Mutating a minibinder against a Fulvivirga VOC family protein

The target is a VOC family protein from Fulvivirga: MKKLLIIPILLIAGMLNAQTFDFELDHTAVVVTDLDKSVAFYKDVLQLKEIKAPGDKEKIRWFTLGNFDQLHLIKADEMPDIKTRSVHFSLNTQKFDAFVASLESKGVIYTDWPGENFKQSKRPDGVRQVYIQDPDGNWIELNDAKYPSK

The starting binder has 63 residues: NIVEILEEIIEELTKILEIIWKEYRKSLGENPEKPKKYVKILRAVSKVKDEVKELLKKEKANQ

The two are predicted to dock like this:
């Protein structure tokens, strides 16, 4: 009797009062003004893999970021605002030094967190980071963070 | 004073770098040789800014 009451009560309470939503990351998106130019940038500079997007290819292009996470490029006729470096998405790599060296050979500028050209910053947790802009001024952080599942 | 002069130089170099950054961004995605020219200019001006920042740090340490 107590086992039967405990099991149903916990299930009902979980369904009615202790609701969780269990969000996971799905994607991030950036606004771009020229899809072909931006796709070339993300493919050539970051080596991202383009995937098929639903809908109109003249307005939206998609990349996988691994583990079903995605980057969406959304076309607009003009950028709505000047981007601050505080608004960015971030990618990590264990090839950080090789990546930074590749930026200079590809004619891509990078900064540290304060915005000083050709500098790196280090987070308080020891992670090294650089920042780049895409052709429309969207900020991207590249870092060497290492997590168990990646 | 020297500290104020050095701070002014850094501020003006920062404004110059921002202008060059804007032109660099416009050059992305076309002829790859054009952004490389802006990268060279940005590196040169950034080196001067770094040297002035070192002079400022040294000057403040002497106060």
């Amino acid at each position: 009797m107590k086992k039967l009451l405990i099991i149903p009560i916990l299930l009902i309470a979980g369904m009615l009062n202790a609701q969780t939503f269990d969000f996971e990351l799905d994607h991030t998106a950036v606004v771009v003004t020229d899809l072909d130019k931006s796709v070339a940038f993300y493919k050539d500079v970051l080596q991202l893999k383009e995937i098929k997007a639903p809908g109109d290819k003249e307005k939206i292009r998609w990349f996988t970021l691994g583990n079903f996470d995605q980057l969406h490029l959304i076309k607009a006729d003009e950028m709505p605002d000047i981007k601050t470096r505080s608004v960015h998405f971030s990618l990590n790599t264990q090839k950080f030094d090789a990546f930074v060296a590749s930026l200079e050979s590809k004619g891509v500028i990078y900064t540290d967190w304060p915005g000083e050209n050709f500098k790196q910053s280090k987070r308080p947790d020891g992670v090294r980071q650089v920042y780049i802009q895409d052709p429309d001024g969207n900020w991207i952080e590249l870092n060497d963070a290492k997590y168990p599942s990646k | 004073n020297i500290v104020e002069i050095l701070e002014e130089i850094i501020e003006e170099l920062t404004k110059i770098l921002e202008i060059i950054w804007k032109e660099y961004r416009k050059s992305l995605g076309e002829n790859p040789e054009k952004p490389k020219k802006y990268v060279k200019i940005l590196r040169a001006v950034s080196k001067v800014k770094d040297e002035v920042k070192e002079l400022l740090k040294k000057e403040k340490a002497n106060q």

The site centres on target residues E104 to T111 and E116 to K119, where the hydrophobic I109 and F118 lie among polar and charged neighbours. It extends to the target's Q133 to W139 stretch and a helix bearing K37 and F41. The binder presents two helices joined by a loop.

Whether each change helps or hurts binding is a computed prediction, as is every structure, and none has been checked by measurement. Each variant is compared with the reference, the best design so far.

Variant 1. What does K36G, in the binder's second helix, do to the starting design?

Result: It is predicted to be deleterious and is dropped. K36 only grazes target S105, K106 and G107, yet the glycine variant cannot be placed reliably on the target. Such light contacts explain little, and glycine may instead weaken the helix.

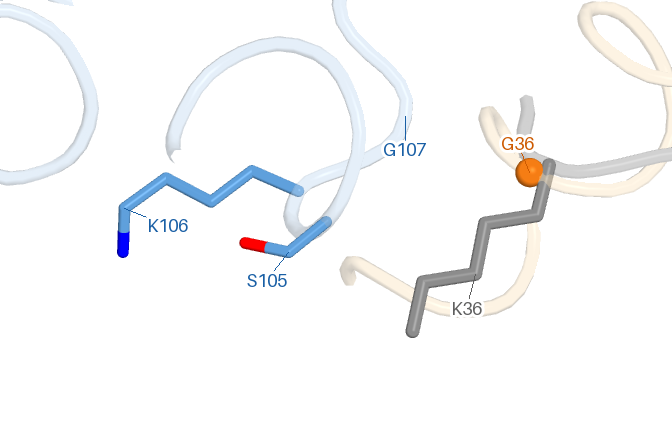
K36G beside target S105, K106 and G107, with the old side chain gray, the new one orange and target residues blue. The close-ups each come from a single predicted structure, whose polar contacts are dashed; the text counts only contacts that most of the models share.

Variant 2. How does R25N, in the first helix, fare?

Result: The variant is predicted to bind worse, so R25 stays. Arginine hydrogen-bonds to target Q133 and lies against Q133 and G137. With asparagine no dependable complex emerges, perhaps because the shorter side chain cannot reach this patch.

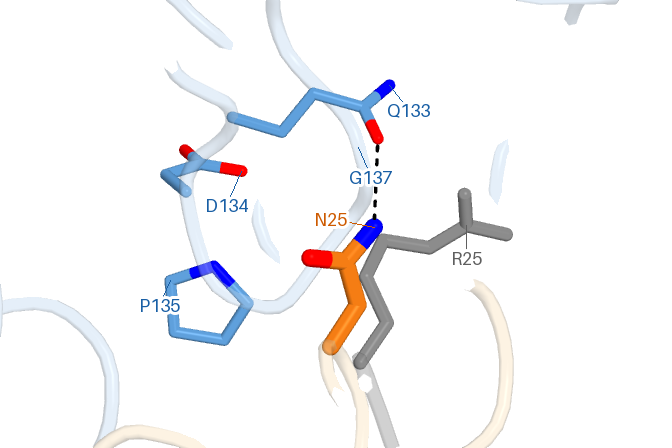
R25N with target Q133, D134, P135 and G137.

Variant 3. What follows from L42K in the second helix?

Result: It is predicted to be severely damaging and is discarded. L42 rests against target I109, whereas the lysine variant finds no convincing binding arrangement. A likely cause is the cost of burying a charge against a hydrophobic side chain.

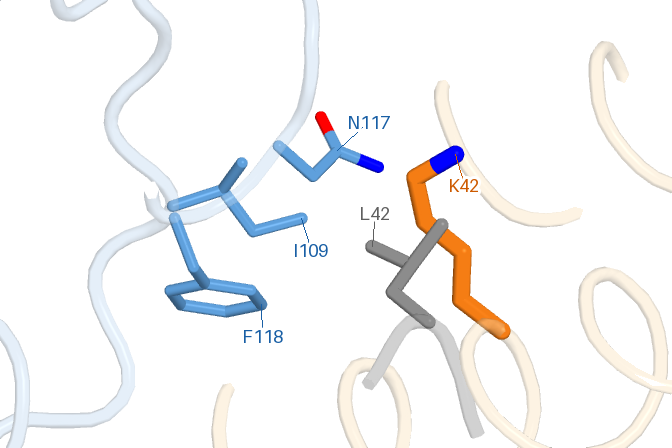
L42K near target I109, N117 and F118.

Variant 4. Does reversing a charge in the binder's loop with E30R matter?

Result: The reversal is predicted to be neutral, and the reference stands. E30 forms a salt bridge with target K37, while R30 pairs with target D36, so the new pairing may offset the lost one. Elsewhere, binder V39 picks up target E104, and binder R25 stops packing against Q133.

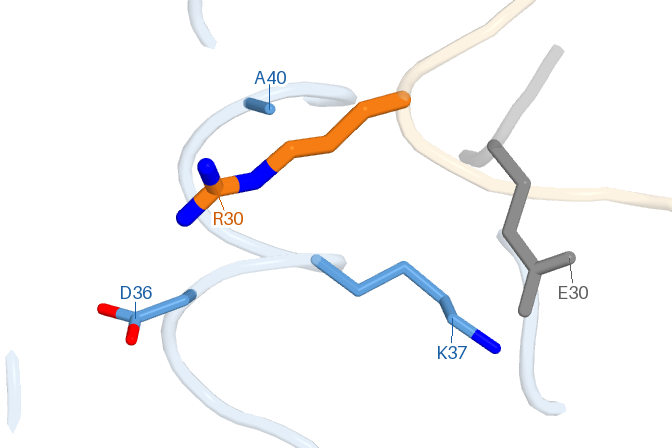
E30R alongside target D36, K37 and A40.

Variant 5. What is the effect of Y24N in the first helix?

Result: Y24N is predicted to be beneficial and enters the reference. Tyrosine covers target V108 and I109 and hydrogen-bonds to the I109 backbone. Asparagine still touches I109 but bonds to the backbone of target G107, suggesting that a compact amide suits this loop. Binder W21 also gains contact with target W139, although binder R25 loses its hydrogen bond to Q133 and binder K49 its salt bridge to E116.

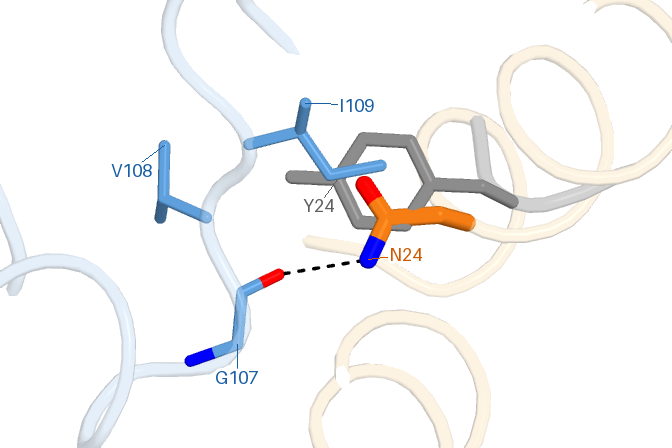
Y24N against target G107, V108 and I109.

Variant 6. With N24 in place, what does L42A do?

Result: This variant is predicted to bind better and becomes the reference. Leucine at this stage touches target I109, N117 and F118, and alanine retains I109 and F118. Binder V39 gains target V108, and binder K49 regains its bridge to E116. A small nonpolar group may let the helix settle more snugly, without the charge that lysine brings.

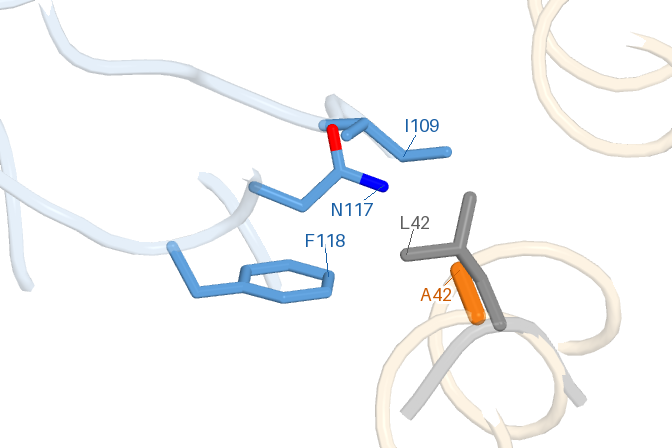
L42A facing target I109, N117 and F118.

Variant 7. How does the loop mutation L28I compare?

Result: It is predicted to be tolerated, with no gain, so L28 remains. Both isomers lie against target F41 and P135, which apparently accept either hydrophobic shape. New hydrogen bonds, from the I28 backbone to target K37 and from binder S46 to target N117, bring no evident advantage.

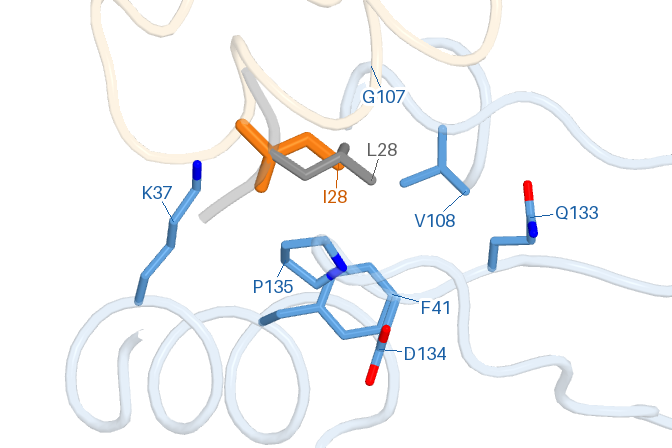
L28I among target residues including K37, F41 and P135.

Variant 8. What happens with R43L + S46N + K53E, all in the second helix?

Result: The combination is predicted to be deleterious and is not kept. L43 preserves contact with target F118 but gives up the arginine's salt bridge to E104. N46, like serine, only brushes target N117 and F118. E53 turns a salt bridge with target E116 into a meeting of like charges. The bridge from binder D50 to target K119 also disappears, as does the hydrogen bond from binder W21 to Q133. Poorer charge matching is plausible, but no single mutation can be blamed.

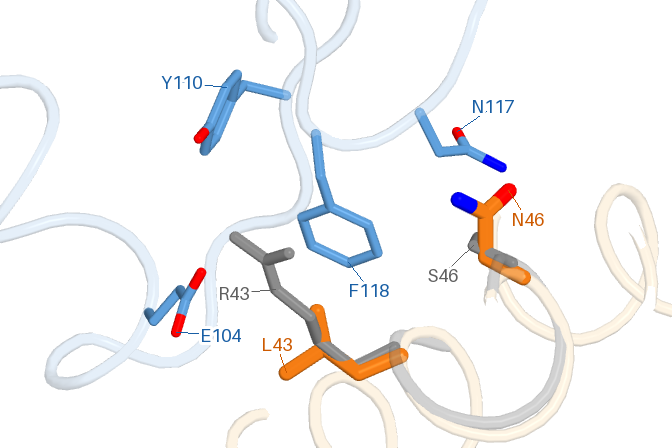
R43L + S46N with target E104, Y110, N117 and F118.

Variant 9. How does R25S + P35N + K49R, spanning both helices, turn out?

Result: Binding is predicted to be much worse, and the reference is unchanged. R25 lies across target Q133, P135 and G137, a patch that serine scarcely reaches. N35 keeps the contact with target G107, and R49 keeps the bridge to E116. Lost packing at binder position 25 would agree with R25N, though this variant does not isolate it.

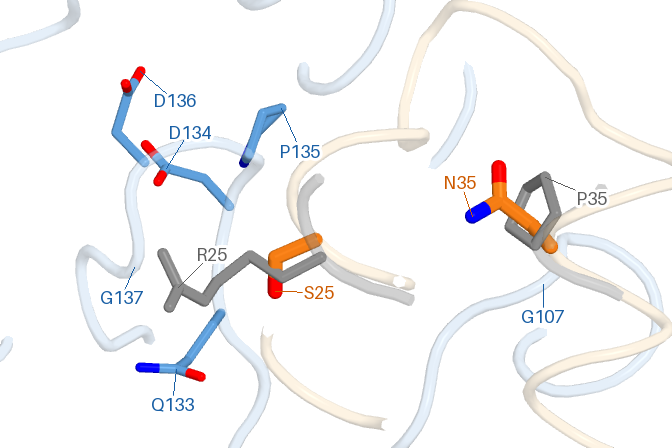
R25S + P35N near target G107 and Q133 to G137.

Variant 10. What does K49R do alone?

Result: By itself it is predicted to be neutral, and K49 is retained. Either cation pairs with target E116. Binder W21 switches its hydrogen bond from target Q133 to N117, which binder S46 now also engages. The previous variant's decline therefore probably involves R25S, P35N or their combination with K49R.

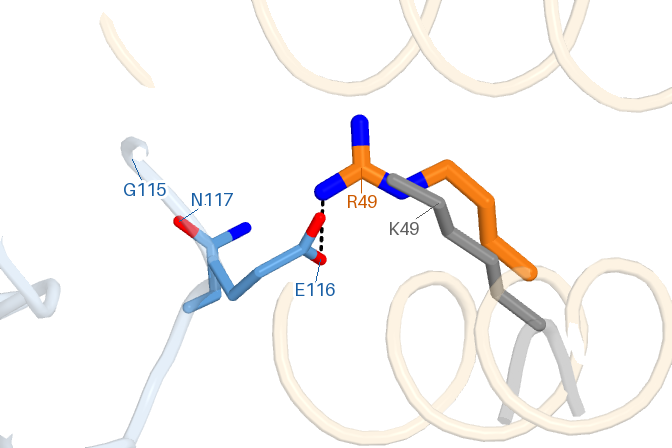
K49R beside target G115, E116 and N117.

Variant 11. What comes of exchanging aromatic rings with W21Y in the first helix?

Result: The exchange is predicted to be tolerated but is not carried forward. Tryptophan spreads over target I109, Y110, T111, N117, Q133 and W139 and hydrogen-bonds to Q133. Tyrosine keeps only the packing against I109, Q133 and W139, which may be the part that matters most.

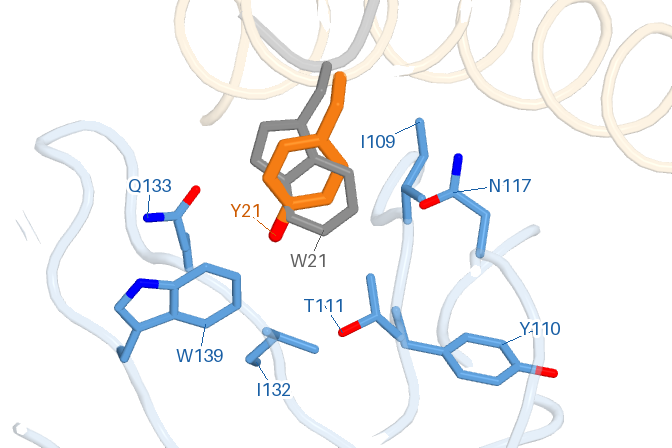
W21Y amid target residues including I109, Q133 and W139.

Variant 12. What is the outcome of P35Y + K36R + V39A in the second helix?

Result: The set is predicted to be strongly deleterious and is rejected. In the reference, binder P35 meets target G107, K36 meets S105, and V39 nestles among E104, G107, V108 and F118. The variant yields no trustworthy complex. Crowding by tyrosine and loss of valine's packing are both possible, but the individual effects cannot be separated.

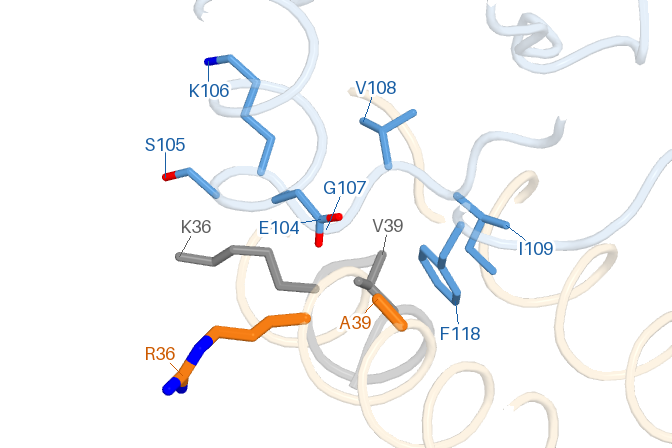
K36R + V39A with target E104 to I109 and F118.

Variant 13. How does the binder respond to K36Y?

Result: It is predicted to bind far worse, so lysine stays. K36 leans on target S105, and with tyrosine the binder's placement becomes uncertain. A bulky, rigid ring may fit poorly where this target helix ends.

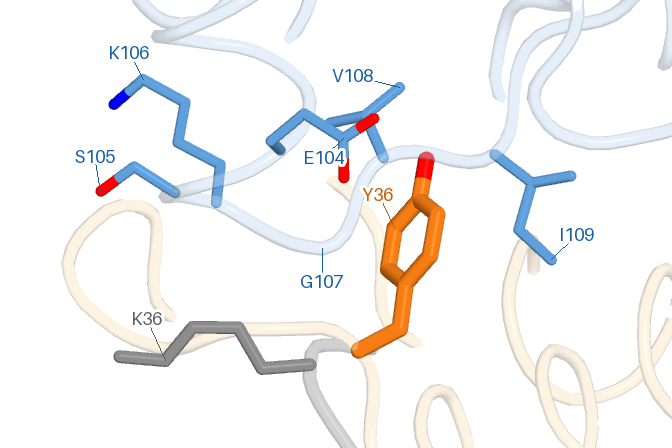
K36Y next to target E104 to I109.

Variant 14. And what about K36Q at the same position?

Result: Glutamine is predicted to be neutral and is not adopted. It keeps the contact with target S105 and adds a hydrogen bond to that residue's backbone. Taken with glycine and tyrosine, this suggests that a flexible, helix-compatible side chain matters more here than positive charge.

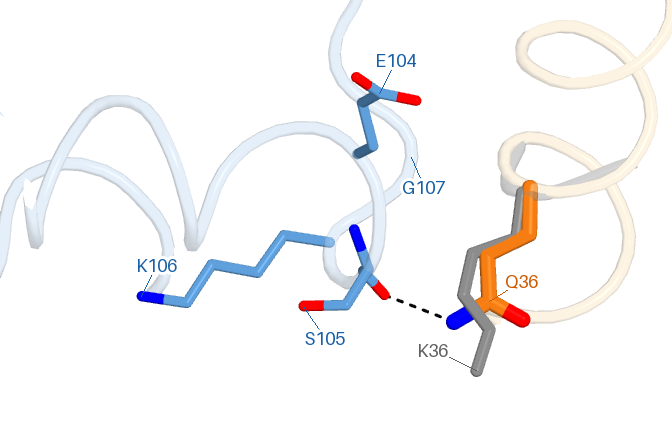
K36Q beside target E104, S105, K106 and G107.

Variant 15. What does P35A, early in the second helix, change?

Result: The mutation is predicted to be advantageous and joins the reference. Alanine touches target G107 just as proline does. Binder S46 gains a hydrogen bond to target N117, while binder W21 loses its contacts with Y110 and Q133. These shifts do not clearly explain the gain, which may reflect alanine's greater ease in a helix.

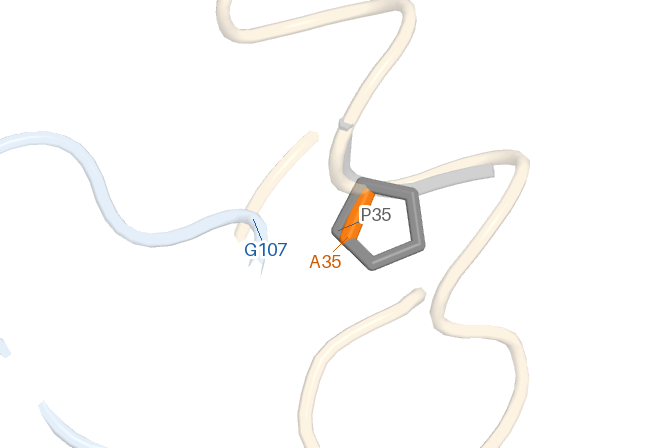
P35A against target G107.

Variant 16. How does E30V + P32R + S46A, in the loop and second helix, perform?

Result: Together the mutations are predicted to be beneficial, and all are kept. V30 stays against target K37 without the salt bridge. R32 reaches target K106, whereas proline has no persistent partner. A46 keeps target F118 but gives up the hydrogen bond to N117. In the binder's first helix, L17 gains target N117, and W21 recovers its packing with Y110 and Q133. Broader packing may outweigh the lost polar contacts, though no mutation can be credited alone.

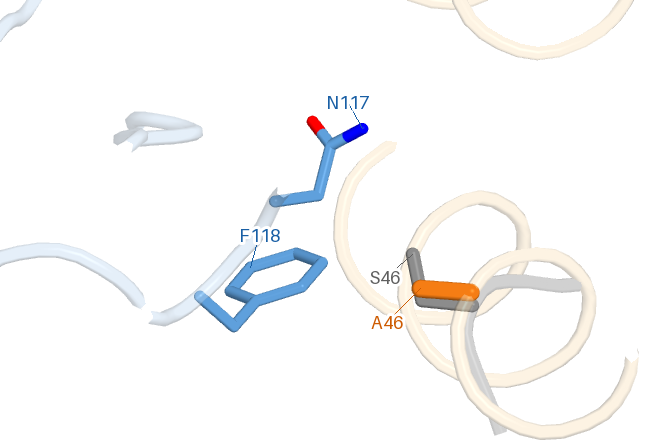
S46A with target N117 and F118.

The best design overall carries Y24N + E30V + P32R + P35A + L42A + S46A and is predicted to bind far better than the start, with a confidently modelled interface. Its sequence is: NIVEILEEIIEELTKILEIIWKENRKSLGVNREKAKKYVKIARAVAKVKDEVKELLKKEKANQ

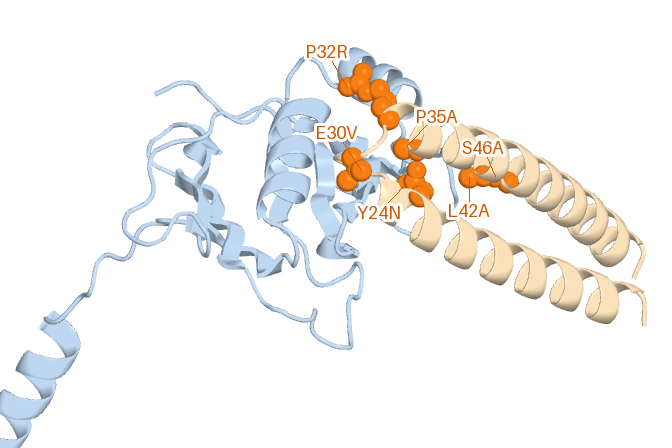
The whole final complex, with the target pale blue, the binder pale orange and side chains that differ from the start as orange spheres.

For this target, the predictions favor a binder that covers I109 and F118 with well-fitting nonpolar groups. On the binder's first helix, they favor an aromatic at 21, either tryptophan or tyrosine, a compact asparagine at 24 to bond with the target's G107 backbone, and a long arginine at 25 to reach target Q133 to G137. In the loop, leucine or isoleucine at 28 suits target F41 and P135.

On the second helix, the predictions favor alanine at 35 and 42, on either side of V39, and a flexible lysine or glutamine at 36. V30, R32 and A46 are supported only as a group. The favored designs keep positive side chains at 43, 49 and 53 facing target E104 and E116. The changes to avoid, as modelled, are lysine at 42, glycine or tyrosine at 36, a short side chain at 25, and combinations that strip the second helix of its salt bridges.